# A minibinder against NADH-quinone oxidoreductase subunit C

The surface this binder covered on NADH-quinone oxidoreductase subunit C, from Sphingobacteriaceae, ran from a set of strands and their adjoining loops, across a helical patch, to a long loop region rich in prolines, leucines and aromatic residues. The binder was a 64-residue chain that laid two helices over it. All structures and binding effects described here were computed, and none is an experimental measurement.

Target sequence: MTFEDIKALLIRQFDGSVIVKEQATGLQPALYILPENLVEVCQFLRDCSDTYFDFLSNITAVDDFPADTFTVVYHLASIPYQLQLTLKTELAAVRDLDILPSLPSVSAVWKTAEWHEREAFDLMGIFFTDHPDLRRILLPDDWEGFPLRKDYQDPEQYHGININ

Starting binder sequence: PPEISREEYYDQIMLLMGQRAQETAETYKEQASSPKSAKFLQDRFAKVQLFKLDAFLEEQLGNN

A model of the two together, with the target as the first chain:
Amino acid sequence: MTFEDIKALLIRQFDGSVIVKEQATGLQPALYILPENLVEVCQFLRDCSDTYFDFLSNITAVDDFPADTFTVVYHLASIPYQLQLTLKTELAAVRDLDILPSLPSVSAVWKTAEWHEREAFDLMGIFFTDHPDLRRILLPDDWEGFPLRKDYQDPEQYHGININ
Amino acid sequence: PPEISREEYYDQIMLLMGQRAQETAETYKEQASSPKSAKFLQDRFAKVQLFKLDAFLEEQLGNN
């Protein structure tokens, strides 16, 4: 089953509007999914007998600066079928420490998403709604800000000389 | 879905998670906004990847 076969399957199962766009680059082709359809698309891809995407190998978040978006990247795999698929969602880049851009959690689909989503929350400041225990996993609990954001400033540099 | 041995399933998980962990480490190194946060991420990175792996293996293969 190819990338185009999976795309056609999603269009057939959902209407074509769930796919906002595709990245047709040769290295990592990806489908951009509407955030409101993310969970149902993921659940279908996991449960469909022809795809059986039983493994979420990673979630990463990217600041698209100078564009005003964050992109969340989902790396899906079917281990029995030896398939891989990249899904992406775009969010408005809300550059605030208290008001965070949000997505629905996919932890109901894959339990490993709990850990991947904590990592994206910790570093990019994306709030995953319905996550069972959303908190920092890499940085200390009292760390301020989200260091993968392009507008992040090092607190140590705020006090003058940065000593290595 | 095709039948796959427990050992082959485990090997595929390790391969895929290893590839993604390497990609993630390079992303954090390139995209971290400061040298201090980059170092803090590197020091904790391996532990977090082991937690993610252990959680998946427990769910899919069970504990003994």

Each step edited the template, meaning the best binder up to that point.

1. The edit R20G removed an arginine in the binder's first helix that hydrogen-bonded to target Ser57 and Gln84 and lay against Asn58 and His75. The variant's predicted grip on the target loosened, and the template stayed. Glycine offered just a backbone hydrogen bond to target Asn58, which lost its bond from binder Lys52. In this background, apparently, nothing made up for the missing polar contacts.

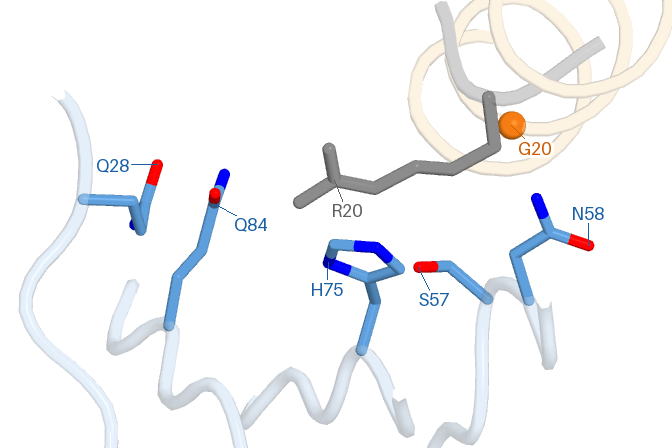
R20G near target Ser57, Asn58, His75 and Gln84, with the old side chain gray, the new one orange and target residues blue. Throughout, dashed lines are the polar contacts of just the one model drawn; some don't hold up in repeat predictions, and the text doesn't count them.

2. Y9K replaced a first-helix tyrosine that hydrogen-bonded to target Asp54 and rested on Ile79. Under Y9K, computed affinity held steady, and the edit was not kept. Lysine still reached Ile79 but made no bond to Asp54, suggesting that this bond was dispensable.

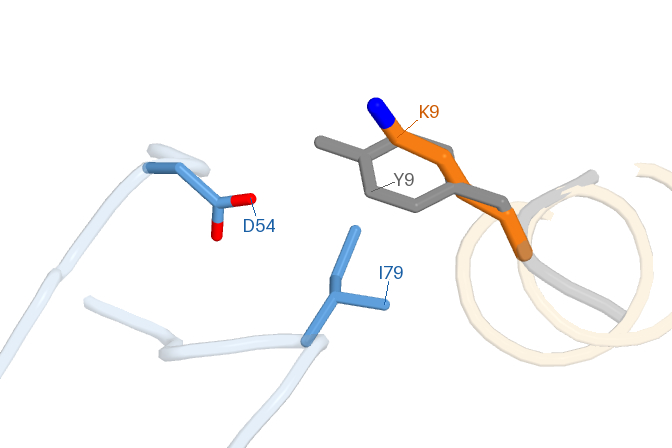
Y9K beside target Asp54 and Ile79.

3. S37L changed a serine early in the second helix that touched target Pro147. The binder bearing S37L far outperformed the template in the predictions and took its place. Leucine reached target Trp143, Tyr152 and Ile163 as well as Pro147. Covering this nonpolar cluster probably outweighed the hydrogen bonds lost from binder Tyr28 and Ser33.

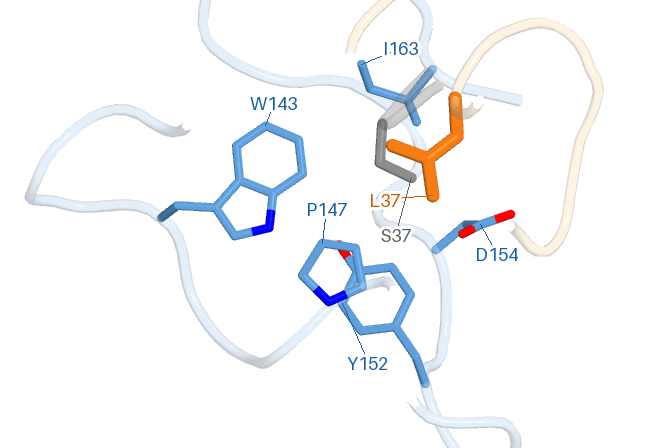
S37L among target Trp143, Pro147, Tyr152 and Ile163.

4. Y9H, R20L and K52R came together. Binder Tyr9 and Arg20 contacted the target's strands, while Lys52, in the second helix, lay against target Trp115 and His116 and formed a salt bridge with Glu119. The modelled grip loosened, and the edits were dropped. Arg52 preserved the salt bridge, but His9 lost the bond to target Asp54 and Leu20 touched only Asn58. Given steps 1 and 2, position 20 was a plausible cause, though this step did not isolate it.

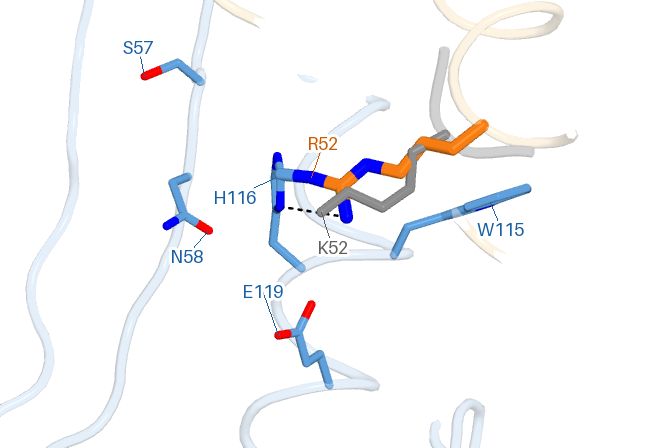
K52R with target Asn58, Trp115, His116 and Glu119.

5. Y9D and K52Q revisited the residues bonded to target Asp54 and Glu119, while E30R changed a first-helix glutamate that grazed target Lys150. Under these edits, predicted affinity was about level, so the template stood. Asp9 kept contact with target Ile79, the Arg30 backbone bonded to Lys150, and Gln52 hydrogen-bonded to Glu119. A neutral donor may thus substitute for the salt bridge, unless the other edits masked a cost.

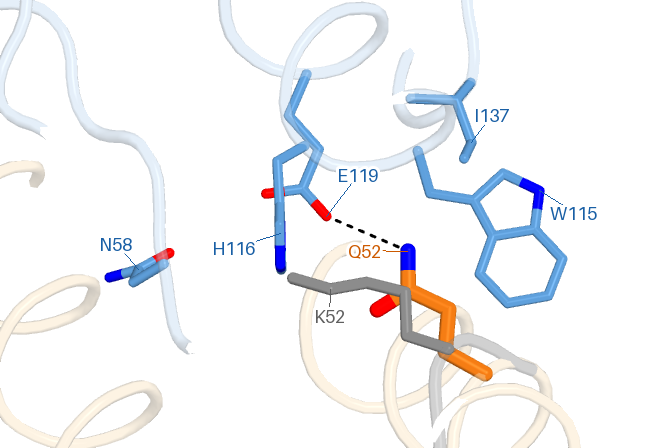
K52Q with target Asn58, Trp115, His116 and Glu119.

6. A55V enlarged a second-helix alanine resting on target Trp115. The binder bearing A55V was predicted to perform like the template, which was retained. Valine met the same ring and found no new partner, so its extra bulk seemed to add little.

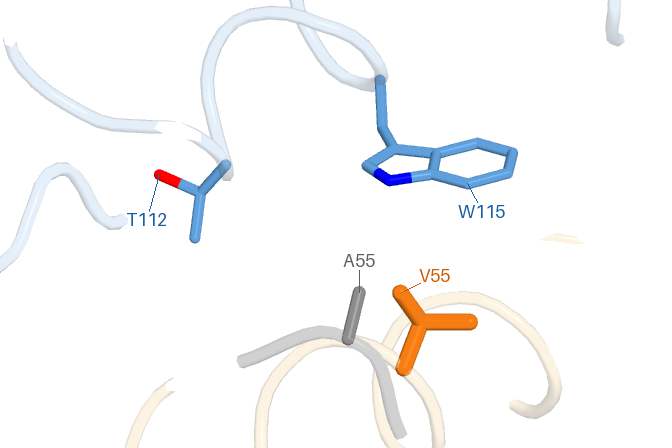
A55V next to target Thr112 and Trp115.

7. A55V returned with F56V and Q60H. Binder Ala55 touched target Trp115, Phe56 lay against target Phe55, Thr112 and His116, and Gln60 bonded to the target's Asp54 backbone. The computed grip neither tightened nor loosened, and nothing was carried forward. Val55 added target Lys111 and Thr112, Val56 lost His116, and His60 kept the backbone bond. The neighbouring valines may simply have redistributed the packing.

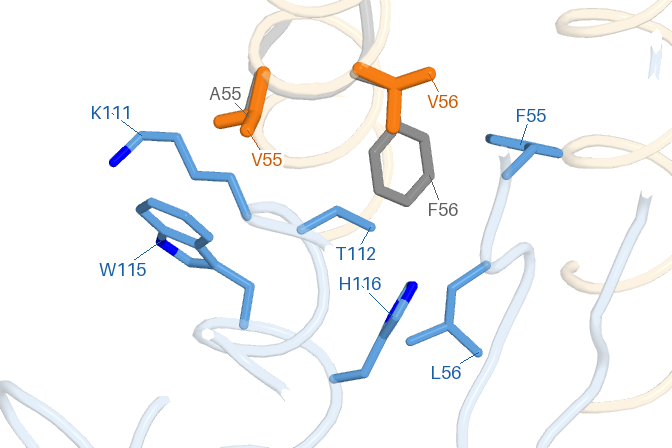
F56V and A55V near target Phe55, Lys111, Thr112, Trp115 and His116.

8. Y28I replaced a first-helix tyrosine lying on target Leu123 and Leu148. Under Y28I, predicted affinity went up, and this variant became the template. Isoleucine only brushed Leu148, so its own contacts did not explain the gain. Binder Thr24, Phe40 and Gln49 picked up target Thr60, Ile163 and Glu119, respectively, so the smaller side chain perhaps let both helices settle.

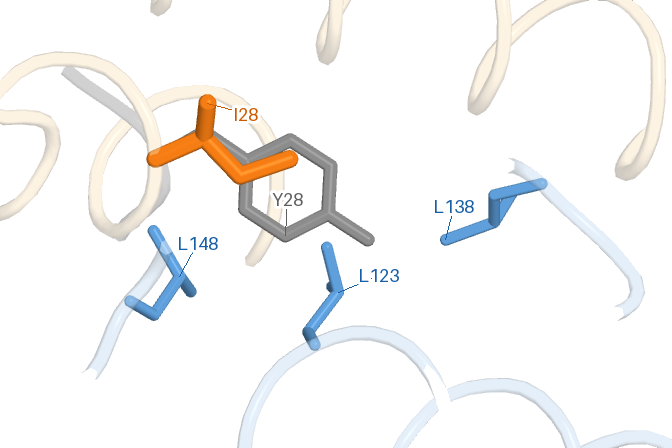
Y28I facing target Leu123, Leu138 and Leu148.

9. R20G, F45A and F56A trimmed three large side chains. Binder Arg20 had touched target Ser57, Asn58, His75 and Gln84; Phe45 had touched Glu119 and Leu138; and Phe56 had spanned target Phe55 and the helical patch. The binder bearing all three outperformed the template in the calculations and replaced it. The Gly20 backbone bonded to target Asn58, Ala45 scarcely reached the target, and Ala56 retained Phe55. Binder Leu16 gained target Ala77 and Ile79, and Met17 gained Ser57. Since R20G alone had fared worse, its effect probably depended on context, with less bulk elsewhere perhaps allowing a different seating. No single edit could be credited.

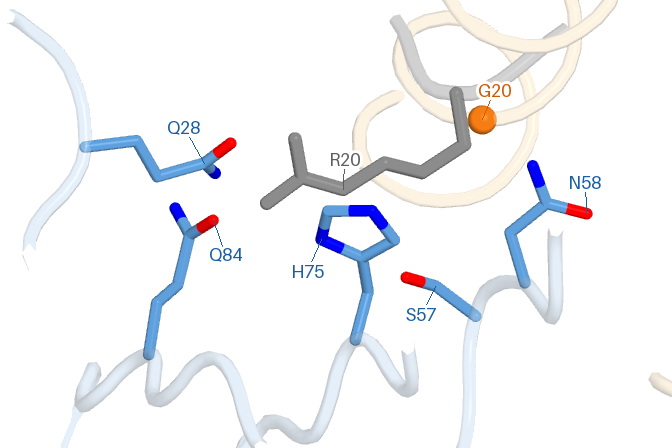
R20G with target Ser57, Asn58, His75 and Gln84.

10. P1V changed the binder's first residue, which sat against target Tyr52, Pro80 and Tyr81. The predicted grip was essentially unchanged, and proline stayed. Valine lost Tyr81 but held the other two, apparently enough nonpolar contact for this terminal loop.

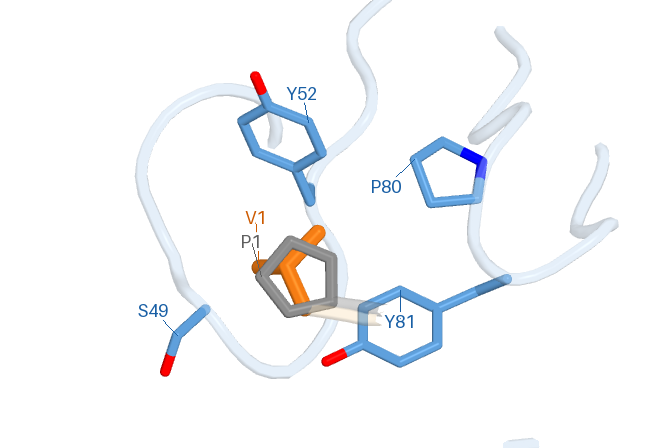
P1V beside target Tyr52, Pro80 and Tyr81.

11. P2D, Q31I and K52H altered three separate sites. Binder Pro2 lay on target Pro80 and Tyr81; Gln31, in the first helix, touched Val62 and Leu148 and bonded to Lys150 and the Asp63 backbone; and Lys52 linked target Asn58, His116 and Glu119. Under these edits, computed affinity went down sharply, and they were discarded. Asp2 had no lasting contact, Ile31 touched target Pro147 and Leu148 without hydrogen bonds, and His52 kept its packing but bonded only to Glu119, with no salt bridge. Losses at several sites may have added up, but their shares were unresolved.

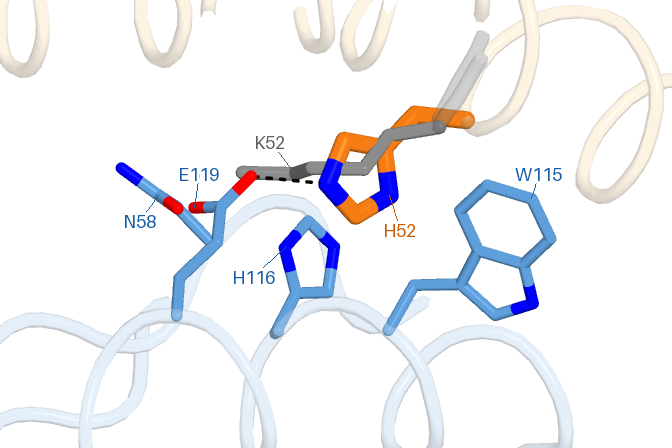
K52H among target Asn58, Trp115, His116 and Glu119.

12. L41I reshaped a second-helix leucine contacting target Leu123, Leu139 and Pro147. The binder bearing L41I was predicted to match the template and was not adopted. Isoleucine traded Leu139 for Leu138, suggesting that this hydrophobic patch accepted either branching pattern.

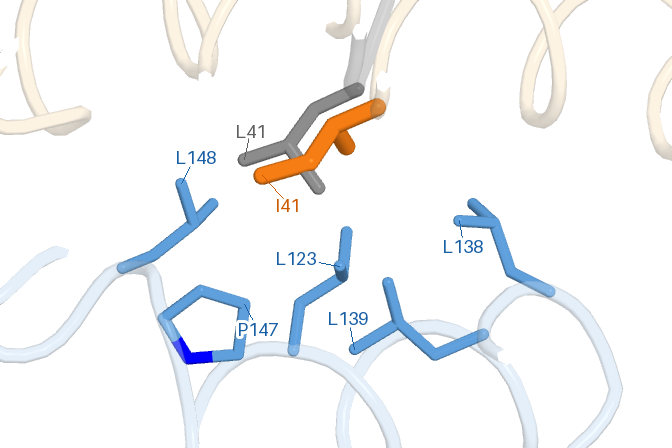
L41I with target Leu123, Leu138, Leu139 and Pro147.

13. F40G removed a second-helix ring that leaned on target Trp143. The modelled grip grew neither tighter nor looser, leaving the template in place. Glycine made no stable contact, so the ring had probably contributed little in this background.

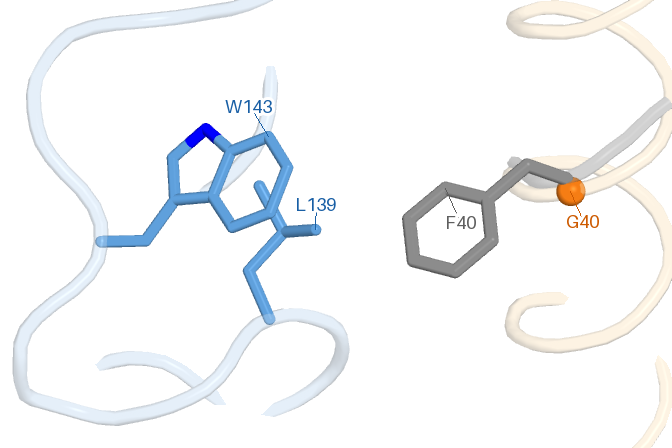
F40G near target Leu139 and Trp143.

14. A55S added a hydroxyl to the binder alanine on target Trp115. Under A55S, expected affinity held steady, and alanine remained. Serine kept the contact and hydrogen-bonded to Trp115, a gain perhaps offset by the cost of stripping water from the hydroxyl.

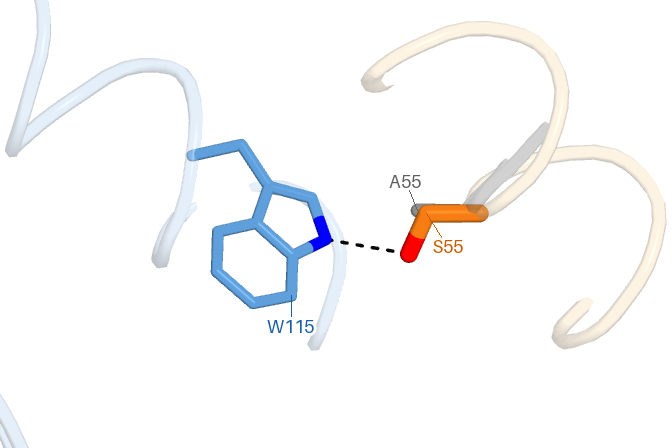
A55S against target Trp115.

15. P1M, F51K and Q60H were combined. Binder Pro1 touched target Tyr52, Pro80 and Tyr81; in the second helix, Phe51 covered target Trp115 and Ile137, and Gln60 met Asp54 and Phe55. In the predictions, the binder bearing these edits performed like the template, which stayed. Met1 kept the proline's partners, Lys51 held only Trp115, and His60 held only Phe55. The long aliphatic stem of lysine may have partly stood in for the ring.

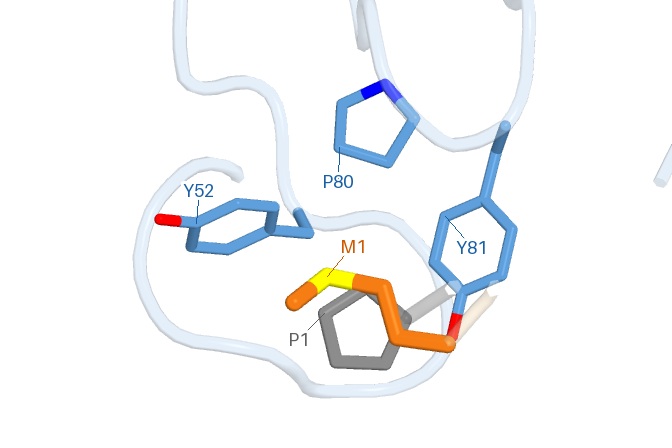
P1M beside target Tyr52, Pro80 and Tyr81.

16. D43K reversed the charge of a second-helix residue with no persistent target contact. The predicted grip stayed about the same, and the edit was left out. Lysine likewise found no partner, which probably explained the indifference.

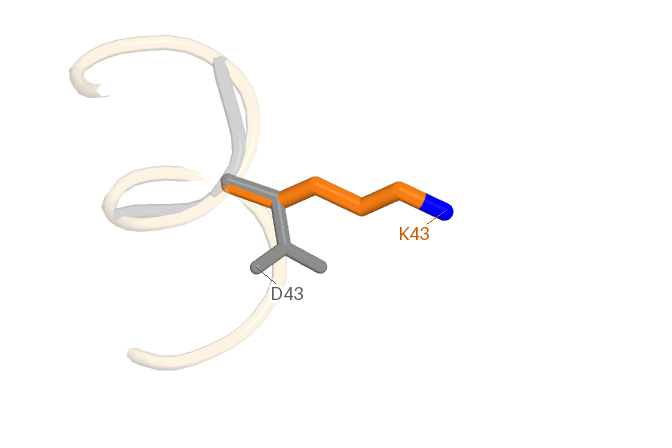
D43K, with no target residue near enough to draw.

The best design overall was the template from step 9, carrying R20G, Y28I, S37L, F45A and F56A. It was predicted to bind far better than the start, with a confidently modelled interface.

Final binder sequence: PPEISREEYYDQIMLLMGQGAQETAETIKEQASSPKLAKFLQDRAAKVQLFKLDAALEEQLGNN

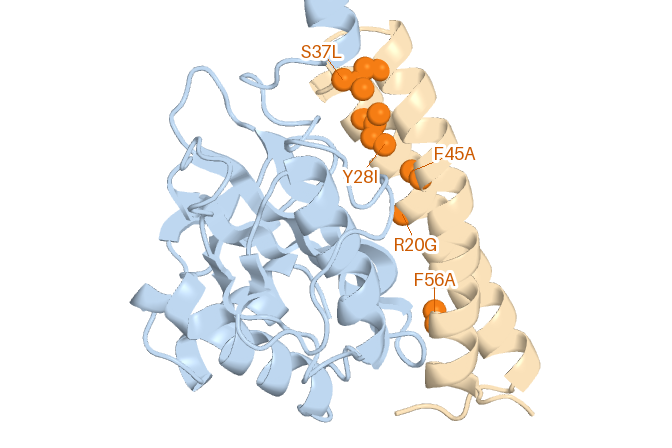
The whole final complex, with the target pale blue, the binder pale orange and the side chains that differ from the start as orange spheres.

The predictions most clearly favored leucine over serine at binder position 37, facing the nonpolar loop cluster around target Tyr152, and isoleucine over tyrosine at 28. They also favored small residues at 20, 45 and 56 as a set, but argued against removing Arg20 on its own from the bulkier starting design.

The rest of the modelled interface rested on hydrophobic binder residues 13, 16 and 17 over target Phe55, aliphatic residues 41 and 48 along the target's leucine-rich patch, and polar residues 23, 24, 31, 44, 52 and 59 supplying hydrogen bonds. Most of these were never varied. Binder positions 1, 9, 40, 41, 43 and 55 tolerated the single edits tried without predicted benefit. The change most to be avoided was the joint replacement of Pro2, Gln31 and Lys52, so the predictions favored keeping a nonpolar residue against target Pro80 and Tyr81, a hydrogen-bonding side chain toward the Asp63 backbone, and a flexible donor toward Glu119.